# Designing a minibinder for polyphosphate glucokinase

The binder in this study covers a surface of polyphosphate glucokinase formed by helices and their neighbouring loops. The target is an enzyme that uses polyphosphate to phosphorylate glucose, and the binder is a helical miniprotein of 67 residues.

Target sequence: MQIFGVDIGGSGIKGAPVDLDRGELAQERHKVLTPHPATPEGVAGCVAEVIGAFSWKGPVGVTFPGVVTGGVTRSAANVDKAWVGTDAAALLSRELDGLPVAVLNDADAAGVAEMTYGAGRGRGGTVILLTLGTGIGSALFTDGQLVPNSELGHLELKGHDAETRASVKAKEDGELTWERWAHRLQKYLAHVEMLFSPDLFILGGGVSRKPEKFLPLIQGIRAEIVPAKLQNDAGIVGAAMAARDLARRAG

Starting binder sequence: SEVKEFYDYILKKYPGKGRKIFDAFAKFLFKTGRQEIMEELLDAGEDSEDDEDFAEIAKEYYEKAIA

Predicted starting complex, target first:
């Protein structure tokens, strides 16, 4: 069974049909540059371009870098502020000539993909996926069930949004060694653990492809910590899963 | 001691470069199994911004490591 997934990122908008029986892209993804400013209309046009490259006519799932409830975007930290209050599902469906569209938070999409096909497969209890990149995205699960739209990167540590200290962007901007960055990440994980008592942290983002560089440096965390398995594909796979779920409810 | 030899080496390698001395010493502490001291060093330097502060903190924790 194939469903189309689209991942809206800061630098690129990428998509492909997904084989949901295997949890893998069915074809190589197609990427276009994210417009700047990333307006609802500009982004919708880019999403249509990506889907059009495959002549896709079925349901589509789309990630959004912010909070999404009922298909409506509620936050716009890293995209144009016109997104706040936009009915993204309706906008994108109109741009796609009426195709059914599911929209969800980008970290949530990565999380559901990891829980089904990846590092979280078969895990009950409390699981938190953290995507480490420009910021810190989060997806929270209780017994495999998503608690949608968590924003744990915006927890306050020492008077700052935690992601401004512990993200990969923070490491790059501060030219931090692995030791110094892992120390900040360790303090962040300890704070999240104090609040949520997770059984498992799944760490995503590009940095998680080299876990040996930083995981040995992290101490004092009770939860198991593992790297994400689906990596760059997680958002696309998770978006497709959301579109499948929408189609099932409609039928 | 291996700590003293390494610290003398990085002082000569990075004259006046307190941040580089701090970062090199932290890496050494990890590689040599002194992770508790490394964590204390990293805590002490968390809010530091200039070479003088980093150098002063690195010296403090060097002295702790050789004690």
């Amino acid at each position: 069974m194939q469903i189309f997934g689209v991942d809206i990122g800061g630098s690129g908008i990428k998509g492909a049909p997904v084989d949901l029986d295997r949890g893998e892209l069915a074809q190589e993804r197609h990427k276009v540059l994210t417009p700047h400013p990333a307006t609802p209309e500009g982004v919708a046009g880019c999403v249509a371009e990506v889907i059009g490259a495959f002549s896709w006519k079925g349901p589509v799932g789309v990630t959004f870098p912010g909070v999404v409830t009922g298909g409506v975007t509620r936050s716009a930290a890293n995209v144009d502020k016109a997104w706040v209050g936009t009915d993204a599902a309706a906008l994108l469906s109109r741009e796609l000539d009426g195709l059914p569209v599911a929209v969800l938070n980008d970290a949530d999409a990565a999380g559901v993909a990891e829980m089904t096909y990846g590092a979280g497969r078969g895990r009950g209890g409390t699981v938190i996926l953290l995507t480490l990149g420009t910021g810190i995205g989060s997806a929270l699960f209780t017994d495999g069930q998503l608690v949608p739209n968590s924003e744990l990167g915006h927890l306050e540590l020492k008077g700052h949004d935690a992601e401004t200290r512990a993200s990969v962007k923070a490491k790059e901007d501060g030219e931090l060694t692995w030791e110094r960055w892992a120390h900040r990440l360790q303090k962040y994980l300890a704070h999240v653990e104090m609040l949520f008592s997770p059984d498992l942290f799944i760490l995503g983002g590009g940095v998680s492809r080299k876990p040996e560089k930083f995981l040995p440096l992290i101490q004092g965390i009770r939860a198991e910590i593992v790297p994400a398995k689906l990596q760059n594909d997680a958002g696309i796979v998770g978006a497709a899963m959301a579109a499948r779920d929408l189609a099932r409810r409609a039928g | 001691s291996e700590v003293k030899e390494f610290y003398d080496y990085i002082l000569k390698k990075y004259p006046g470069k307190g941040r580089k001395i701090f970062d090199a010493f932290a890496k050494f502490l990890f590689k040599t199994g002194r992770q508790e001291i490394m964590e204390e060093l990293l805590d002490a330097g968390e809010d530091s911004e200039d070479d003088e502060d980093f150098a002063e903190i690195a010296k403090e924790y060097y002295e702790k490591a050789i004690a």

All structures and binding outcomes here are computed, not measured. Each candidate makes one or more swaps in the parent sequence, meaning the best design so far, and is compared with it. The starting binder has no reliably predicted placement on the target, so what its residues touch is unknown.

## The binder's second and third helices

Would you expect swapping leucine 42 to serine, in the binder's third helix, to destabilise the complex?

Yes, the complex is likely destabilised, and the swap is dropped. Serine gives up most of leucine's hydrophobic surface, but with no dependable model of the complex, the loss cannot be traced to a contact.

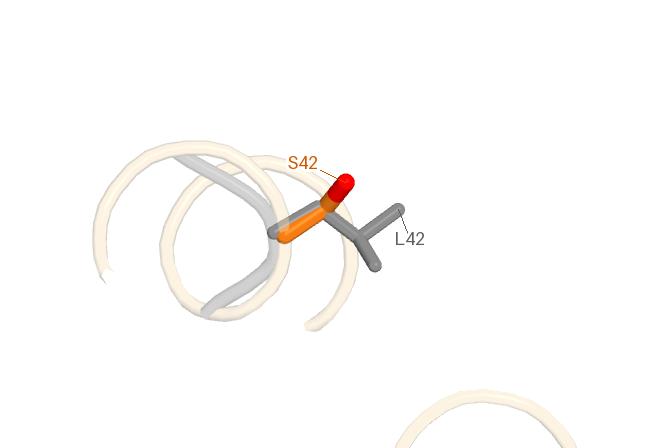
Leucine 42 to serine, with the old binder laid onto the new pose, the old side chain gray and the new one orange; target residues, blue in close-ups, are too distant to appear. In every panel, a dashed line is a polar contact in that particular model; the text follows the consensus of the predictions, so the two can differ.

Does the candidate with aspartate 23 to isoleucine and lysine 27 to asparagine, both in the second helix, hold the target more tightly?

Seemingly not; its predicted grip loosens. The helix loses charged side chains, but the placement stays uncertain and neither swap can be blamed alone.

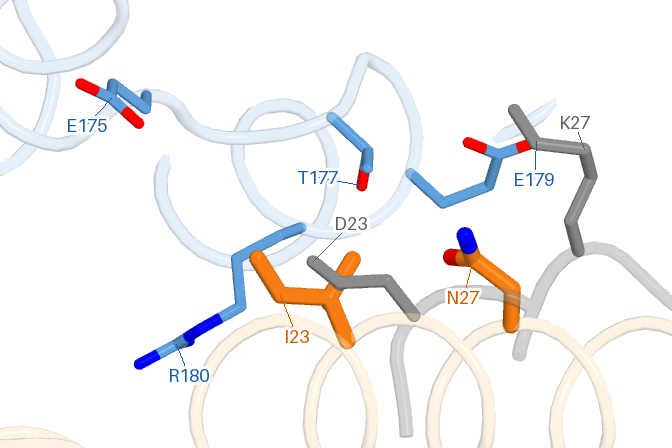
Aspartate 23 to isoleucine and lysine 27 to asparagine, with target Glu175, Thr177, Glu179 and Arg180.

Does it hurt or help to swap leucine 42 to asparagine and aspartate 43 to tyrosine in the third helix, plus glutamate 46 to glutamine in the following loop?

It is predicted to hurt. Hydrophobic surface at position 42 and nearby negative charge disappear together, and no trustworthy interface shows which matters.

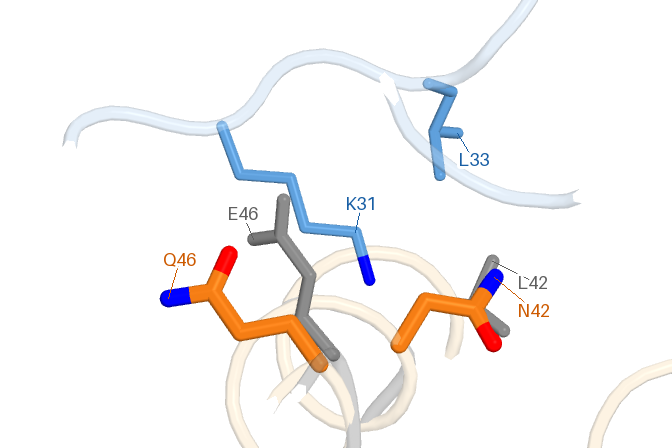
Glutamate 46 to glutamine and leucine 42 to asparagine, with the old binder overlaid on the new pose near target Lys31 and Leu33.

How does affinity respond to arginine 19 to isoleucine and aspartate 23 to glutamate, both in the second helix?

Predicted affinity decreases. One swap removes a positive charge and the other lengthens an acid, but the binder's position remains too doubtful to suggest a cause.

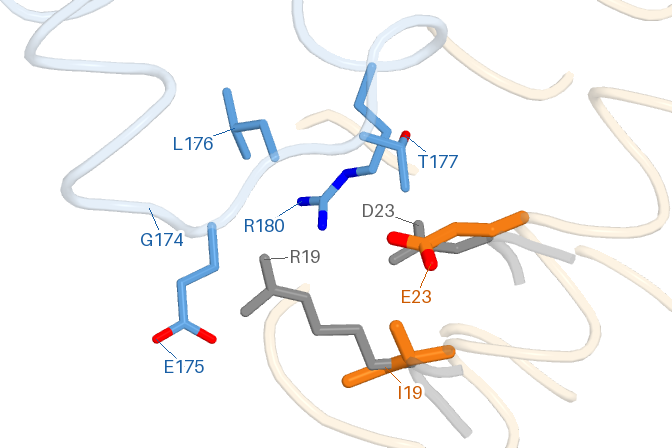
Arginine 19 to isoleucine and aspartate 23 to glutamate, with target Gly174, Glu175, Leu176, Thr177 and Arg180.

Would you expect glutamate 39 to leucine in the third helix, with glutamate 46 to valine in the loop, to destabilise the complex?

Yes, it is likely less stable. Both swaps trade an acid for a hydrophobic side chain that cannot form salt bridges, though no particular lost pairing can be identified.

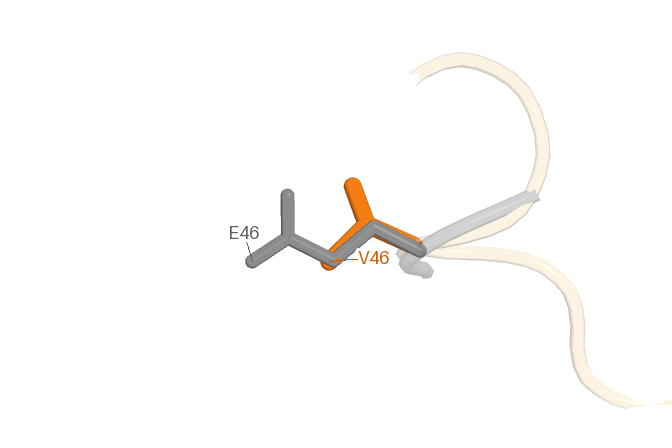
Glutamate 46 to valine, with the old binder overlaid on the new pose and no target residue close enough to draw.

Does the binder hold on more tightly when glutamate 39 to leucine is paired instead with leucine 42 to aspartate?

Apparently not; the modelled grip weakens. The swaps effectively exchange a hydrophobic and an acidic position about one helical turn apart, and the binder still finds no convincing seat.

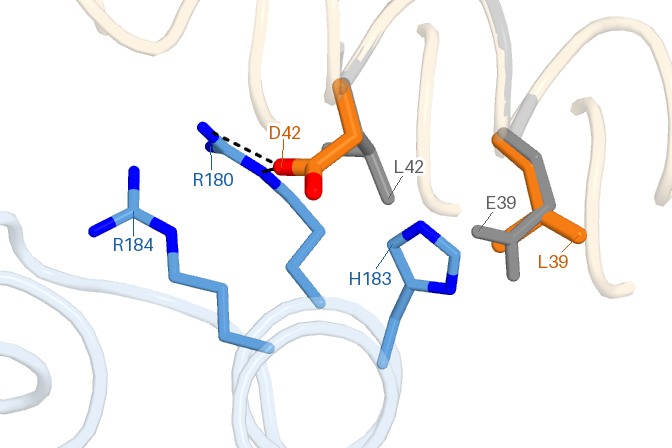
Glutamate 39 to leucine and leucine 42 to aspartate, with the old binder overlaid on the new pose near target Arg180, His183 and Arg184.

Is binding hurt or helped by aspartate 23 to tyrosine in the second helix, with glutamine 35 to tyrosine and leucine 42 to histidine in the third?

Hurt, according to the prediction. Aromatic rings offer broad packing surfaces, but these produce no well-defined interface.

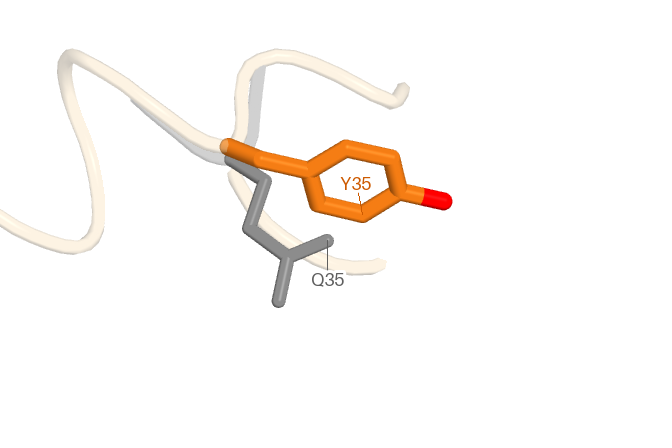
Glutamine 35 to tyrosine, with the old binder overlaid on the new pose and no target residue within drawing range.

What happens to affinity with phenylalanine 22 to tryptophan in the second helix and leucine 42 to threonine in the third?

Computed affinity falls, and the placement is again unresolved. Tryptophan needs more room than phenylalanine, and threonine suits a helix less well than leucine, so either could contribute.

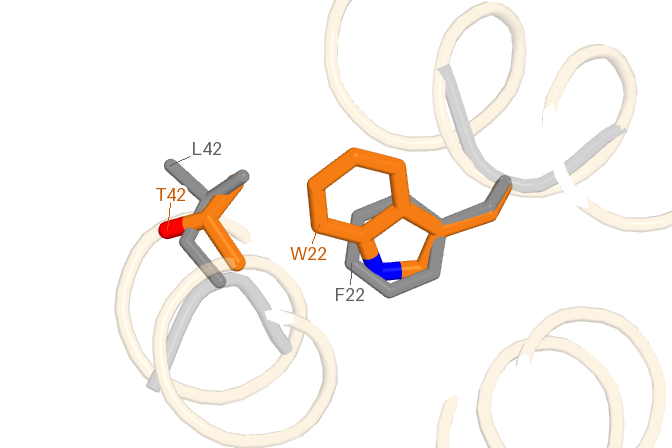
Phenylalanine 22 to tryptophan and leucine 42 to threonine, with the old binder overlaid on the new pose and no target residue nearby.

Would you expect phenylalanine 30 to methionine, late in the second helix, to destabilise the complex?

Yes, destabilisation is likely. Methionine is hydrophobic but flexible, so the rigid ring may matter, although there are no reliable contacts to confirm this.

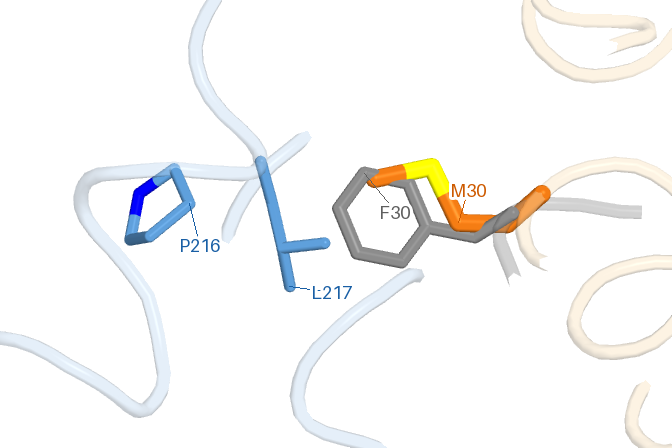
Phenylalanine 30 to methionine, with target Pro216 and Leu217.

Does the candidate with phenylalanine 30 to leucine grip the target more tightly?

Seemingly not; its predicted hold slackens. Its contacts are also uncertain, but taken with methionine, it suggests that hydrophobicity alone does not replace phenylalanine's size and shape.

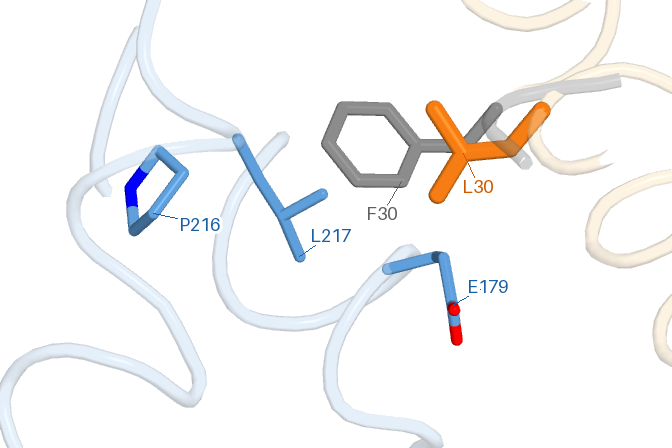
Phenylalanine 30 to leucine, with target Glu179, Pro216 and Leu217.

Does aspartate 23 to tyrosine, on its own, hurt or help binding?

It is expected to hurt. Every candidate replacing binder Asp23 has fared worse, and this one isolates the position. A short acid may suit it, though no settled interface shows why.

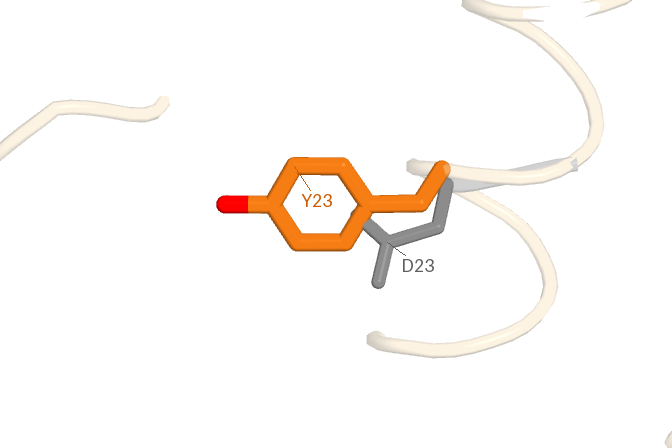
Aspartate 23 to tyrosine, with the old binder overlaid on the new pose and no target residue near enough to show.

What is the effect on affinity of arginine 19 to tryptophan?

Predicted affinity decreases, and the starting design remains the parent sequence. The placement is still doubtful, and simply removing this positive charge does not appear sufficient to help.

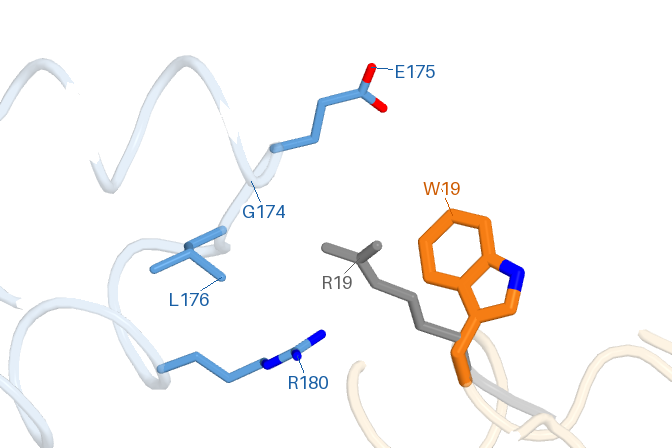
Arginine 19 to tryptophan, with target Gly174, Glu175, Leu176 and Arg180.

Would you expect arginine 19 to asparagine in the second helix, with aspartate 43 to glutamate in the third, to destabilise the complex?

No, the complex is likely stabilised by a large margin, and this candidate becomes the parent sequence. The binder now has a well-defined placement. Its Glu43 forms salt bridges with target Lys158 and Lys187 and a hydrogen bond to target His183, while its Asn19 makes no consistent contact.

The longer acid may reach the lysines more easily. Alternatively, a small polar residue at position 19 may avoid repulsion from this basic surface without the hydrophobic bulk of isoleucine or tryptophan. The swaps arrive together, so neither can take the credit.

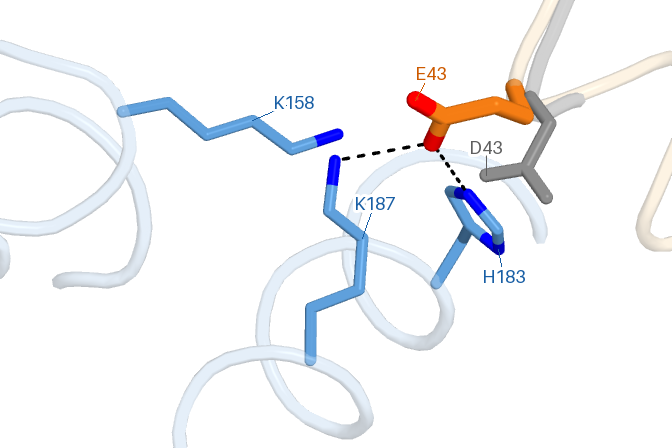
Aspartate 43 to glutamate, with target Lys158, His183 and Lys187.

## The target's Pro216 and Leu217

Binder Phe30 now rests against target Pro216 and Leu217. Does swapping phenylalanine 30 to asparagine tighten the hold?

Seemingly not; the predicted grip loosens greatly, and Phe30 stays. Asn30 only grazes target Glu179 and Leu217. Binder Gln35 also loses its hydrogen bond to the backbone of target Leu217 and its packing against Gln219, although binder Glu46 gains packing against target Lys187. As with methionine and leucine, the replacement probably cannot cover this nonpolar patch as the broad ring does.

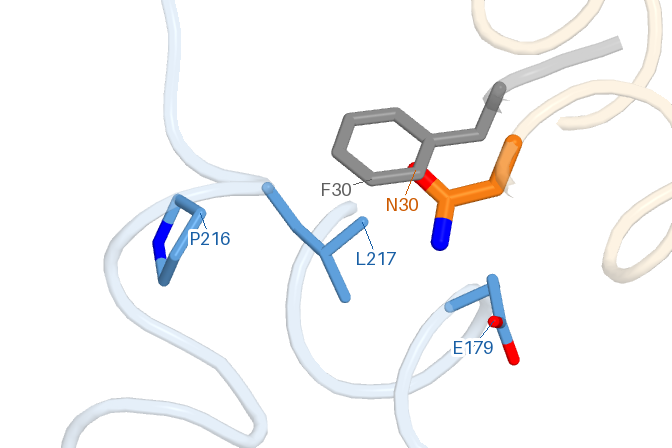
Phenylalanine 30 to asparagine, with target Glu179, Pro216 and Leu217.

## The charged surface around the target's Arg165 and Arg180

In the binder's third helix, Met38 brushes target Glu179. In the following loop, Glu46 forms salt bridges with target Arg165 and Lys187, while binder Ser48 has no lasting contact. Does it hurt or help to swap methionine 38 to tyrosine, glutamate 46 to aspartate and serine 48 to isoleucine?

It is predicted to help, and all three swaps enter the parent sequence. Tyr38 packs against target Glu179, Asp46 pairs with target Lys158, Arg165 and Arg184, and Ile48 has no steady partner. Better packing or charge pairing could explain the gain, but this candidate cannot separate them.

The gain comes despite losses elsewhere. Binder Lys27 gives up its salt bridge to target Glu179, binder Phe30 its packing with target Pro216, and binder Gln35 its hydrogen bond to the target's Leu217 backbone.

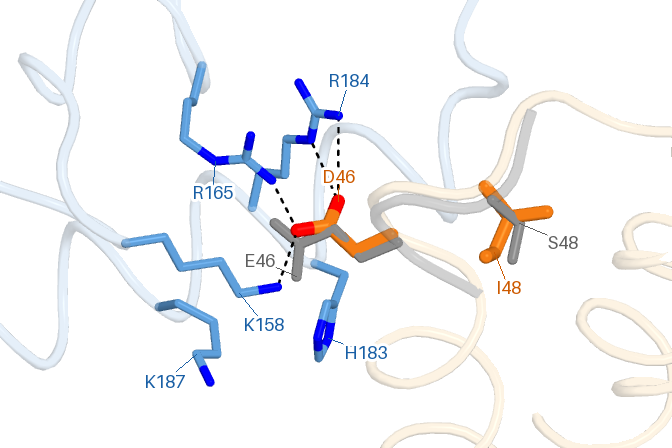
Glutamate 46 to aspartate and serine 48 to isoleucine, with target Lys158, Arg165, His183, Arg184 and Lys187.

Phe54, in the binder's fourth helix, lies against target Arg180. How does phenylalanine 54 to isoleucine affect affinity?

Predicted affinity increases, and the swap is carried forward. Ile54 hardly reaches Arg180, but binder Asn19 gains a hydrogen bond to that arginine, and binder Lys27 recovers its salt bridge with target Glu179. The smaller side chain may give the second helix room to settle against the target.

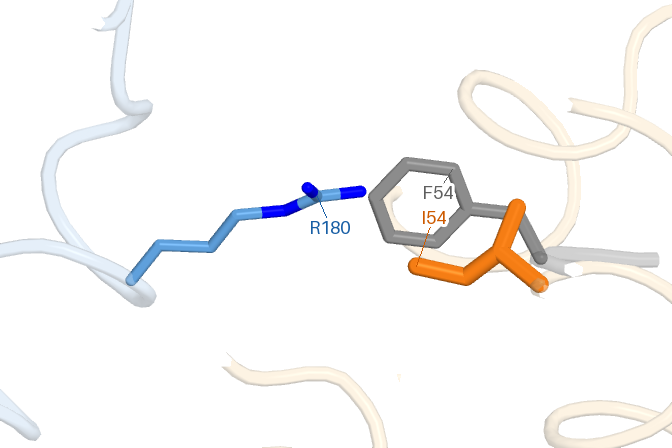
Phenylalanine 54 to isoleucine, with target Arg180.

Binder Glu43 now forms a salt bridge with target Lys158 and a hydrogen bond to target His183. Would you expect glutamate 43 to aspartate to destabilise the complex?

No, stability likely stays about the same, and the parent sequence keeps Glu43. Asp43 retains the hydrogen bond, packs against His183 and pairs with target Lys187 instead of Lys158. Binder Glu39 gains packing with His183, while binder Lys27 loses its bridge to target Glu179.

Either acid can apparently find a lysine partner. This hints that Asn19 matters to the earlier large gain, although the surrounding sequence now differs.

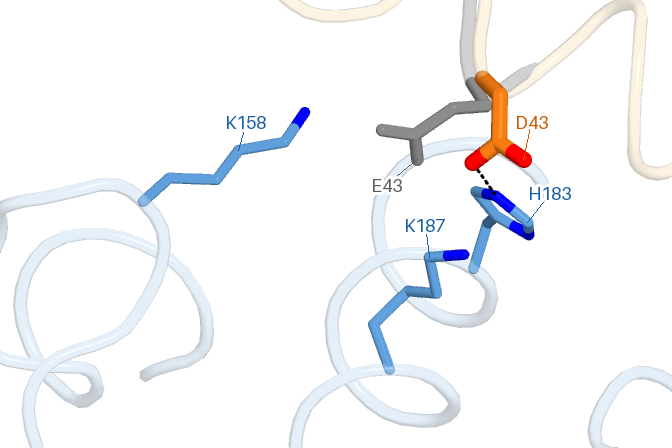
Glutamate 43 to aspartate, with target Lys158, His183 and Lys187.

In the binder's loop, Asp46 forms salt bridges with target Lys158, Arg165 and Arg184. Does the candidate with aspartate 46 to glutamate hold on more tightly?

Seemingly not; its predicted grip is far looser, and Asp46 stays. Glu46 still pairs with target Lys158 and Arg165, but takes Lys187 in place of Arg184. Binder Glu43 loses its bridge to Lys158, and binder Gln35 no longer packs against target Gln219.

Since the charge is unchanged, the shorter side chain probably places its carboxylate better within the basic cluster. This reversal also supports a role for Asp46 in the gain it shares with Tyr38 and Ile48.

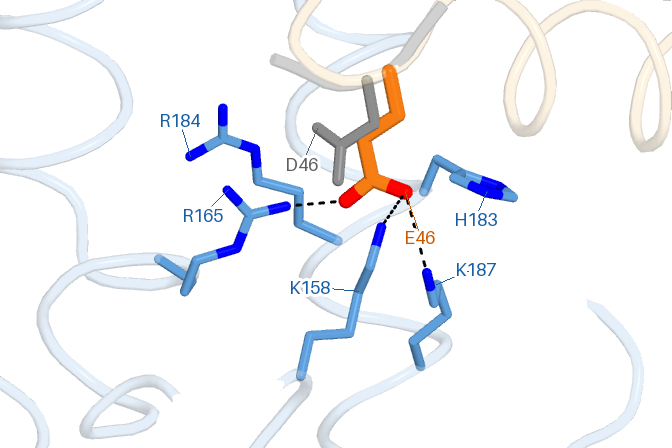
Aspartate 46 to glutamate, with target Lys158, Arg165, His183, Arg184 and Lys187.

## The whole interface

The best design carries arginine 19 to asparagine, methionine 38 to tyrosine, aspartate 43 to glutamate, glutamate 46 to aspartate, serine 48 to isoleucine and phenylalanine 54 to isoleucine. It is predicted to bind far better than the starting design, through a confidently modelled interface.

Final binder sequence: SEVKEFYDYILKKYPGKGNKIFDAFAKFLFKTGRQEIYEELLEAGDDIEDDEDIAEIAKEYYEKAIA

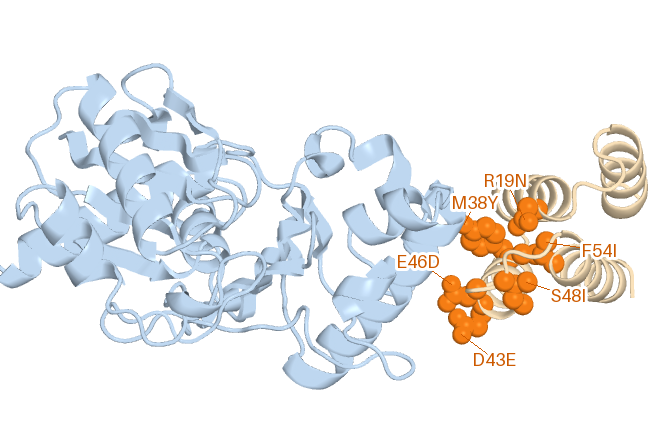
The final complex, with the target pale blue, the binder pale orange and side chains that differ from the start as orange spheres.

The predictions favor acids facing the target's basic cluster of Lys158, Arg165 and Arg184. Binder position 46 prefers the short aspartate, alongside Asp47, which also pairs with both arginines. Position 43 accepts either acid.

Along the target helix bearing Glu179, Arg180 and His183, the favored design combines packing with polar contacts. Binder Leu42 lies across these residues, with Phe22 against target Arg180 and Tyr38 against target Glu179. Binder Asp23 and Asn19 make polar contacts with that arginine, Lys27 pairs with that glutamate, and Glu39 hydrogen-bonds to target Gln186. Nearby, the predictions favor phenylalanine at binder position 30 against target Leu217, with binder Gln35 resting on target Gln219.

They disfavor removing the ring at position 30, lengthening the acid at 46, placing large aromatics at 19 or 23, and keeping phenylalanine rather than isoleucine at 54. Polar replacements for Leu42 also look unfavorable, although only serine is tested alone.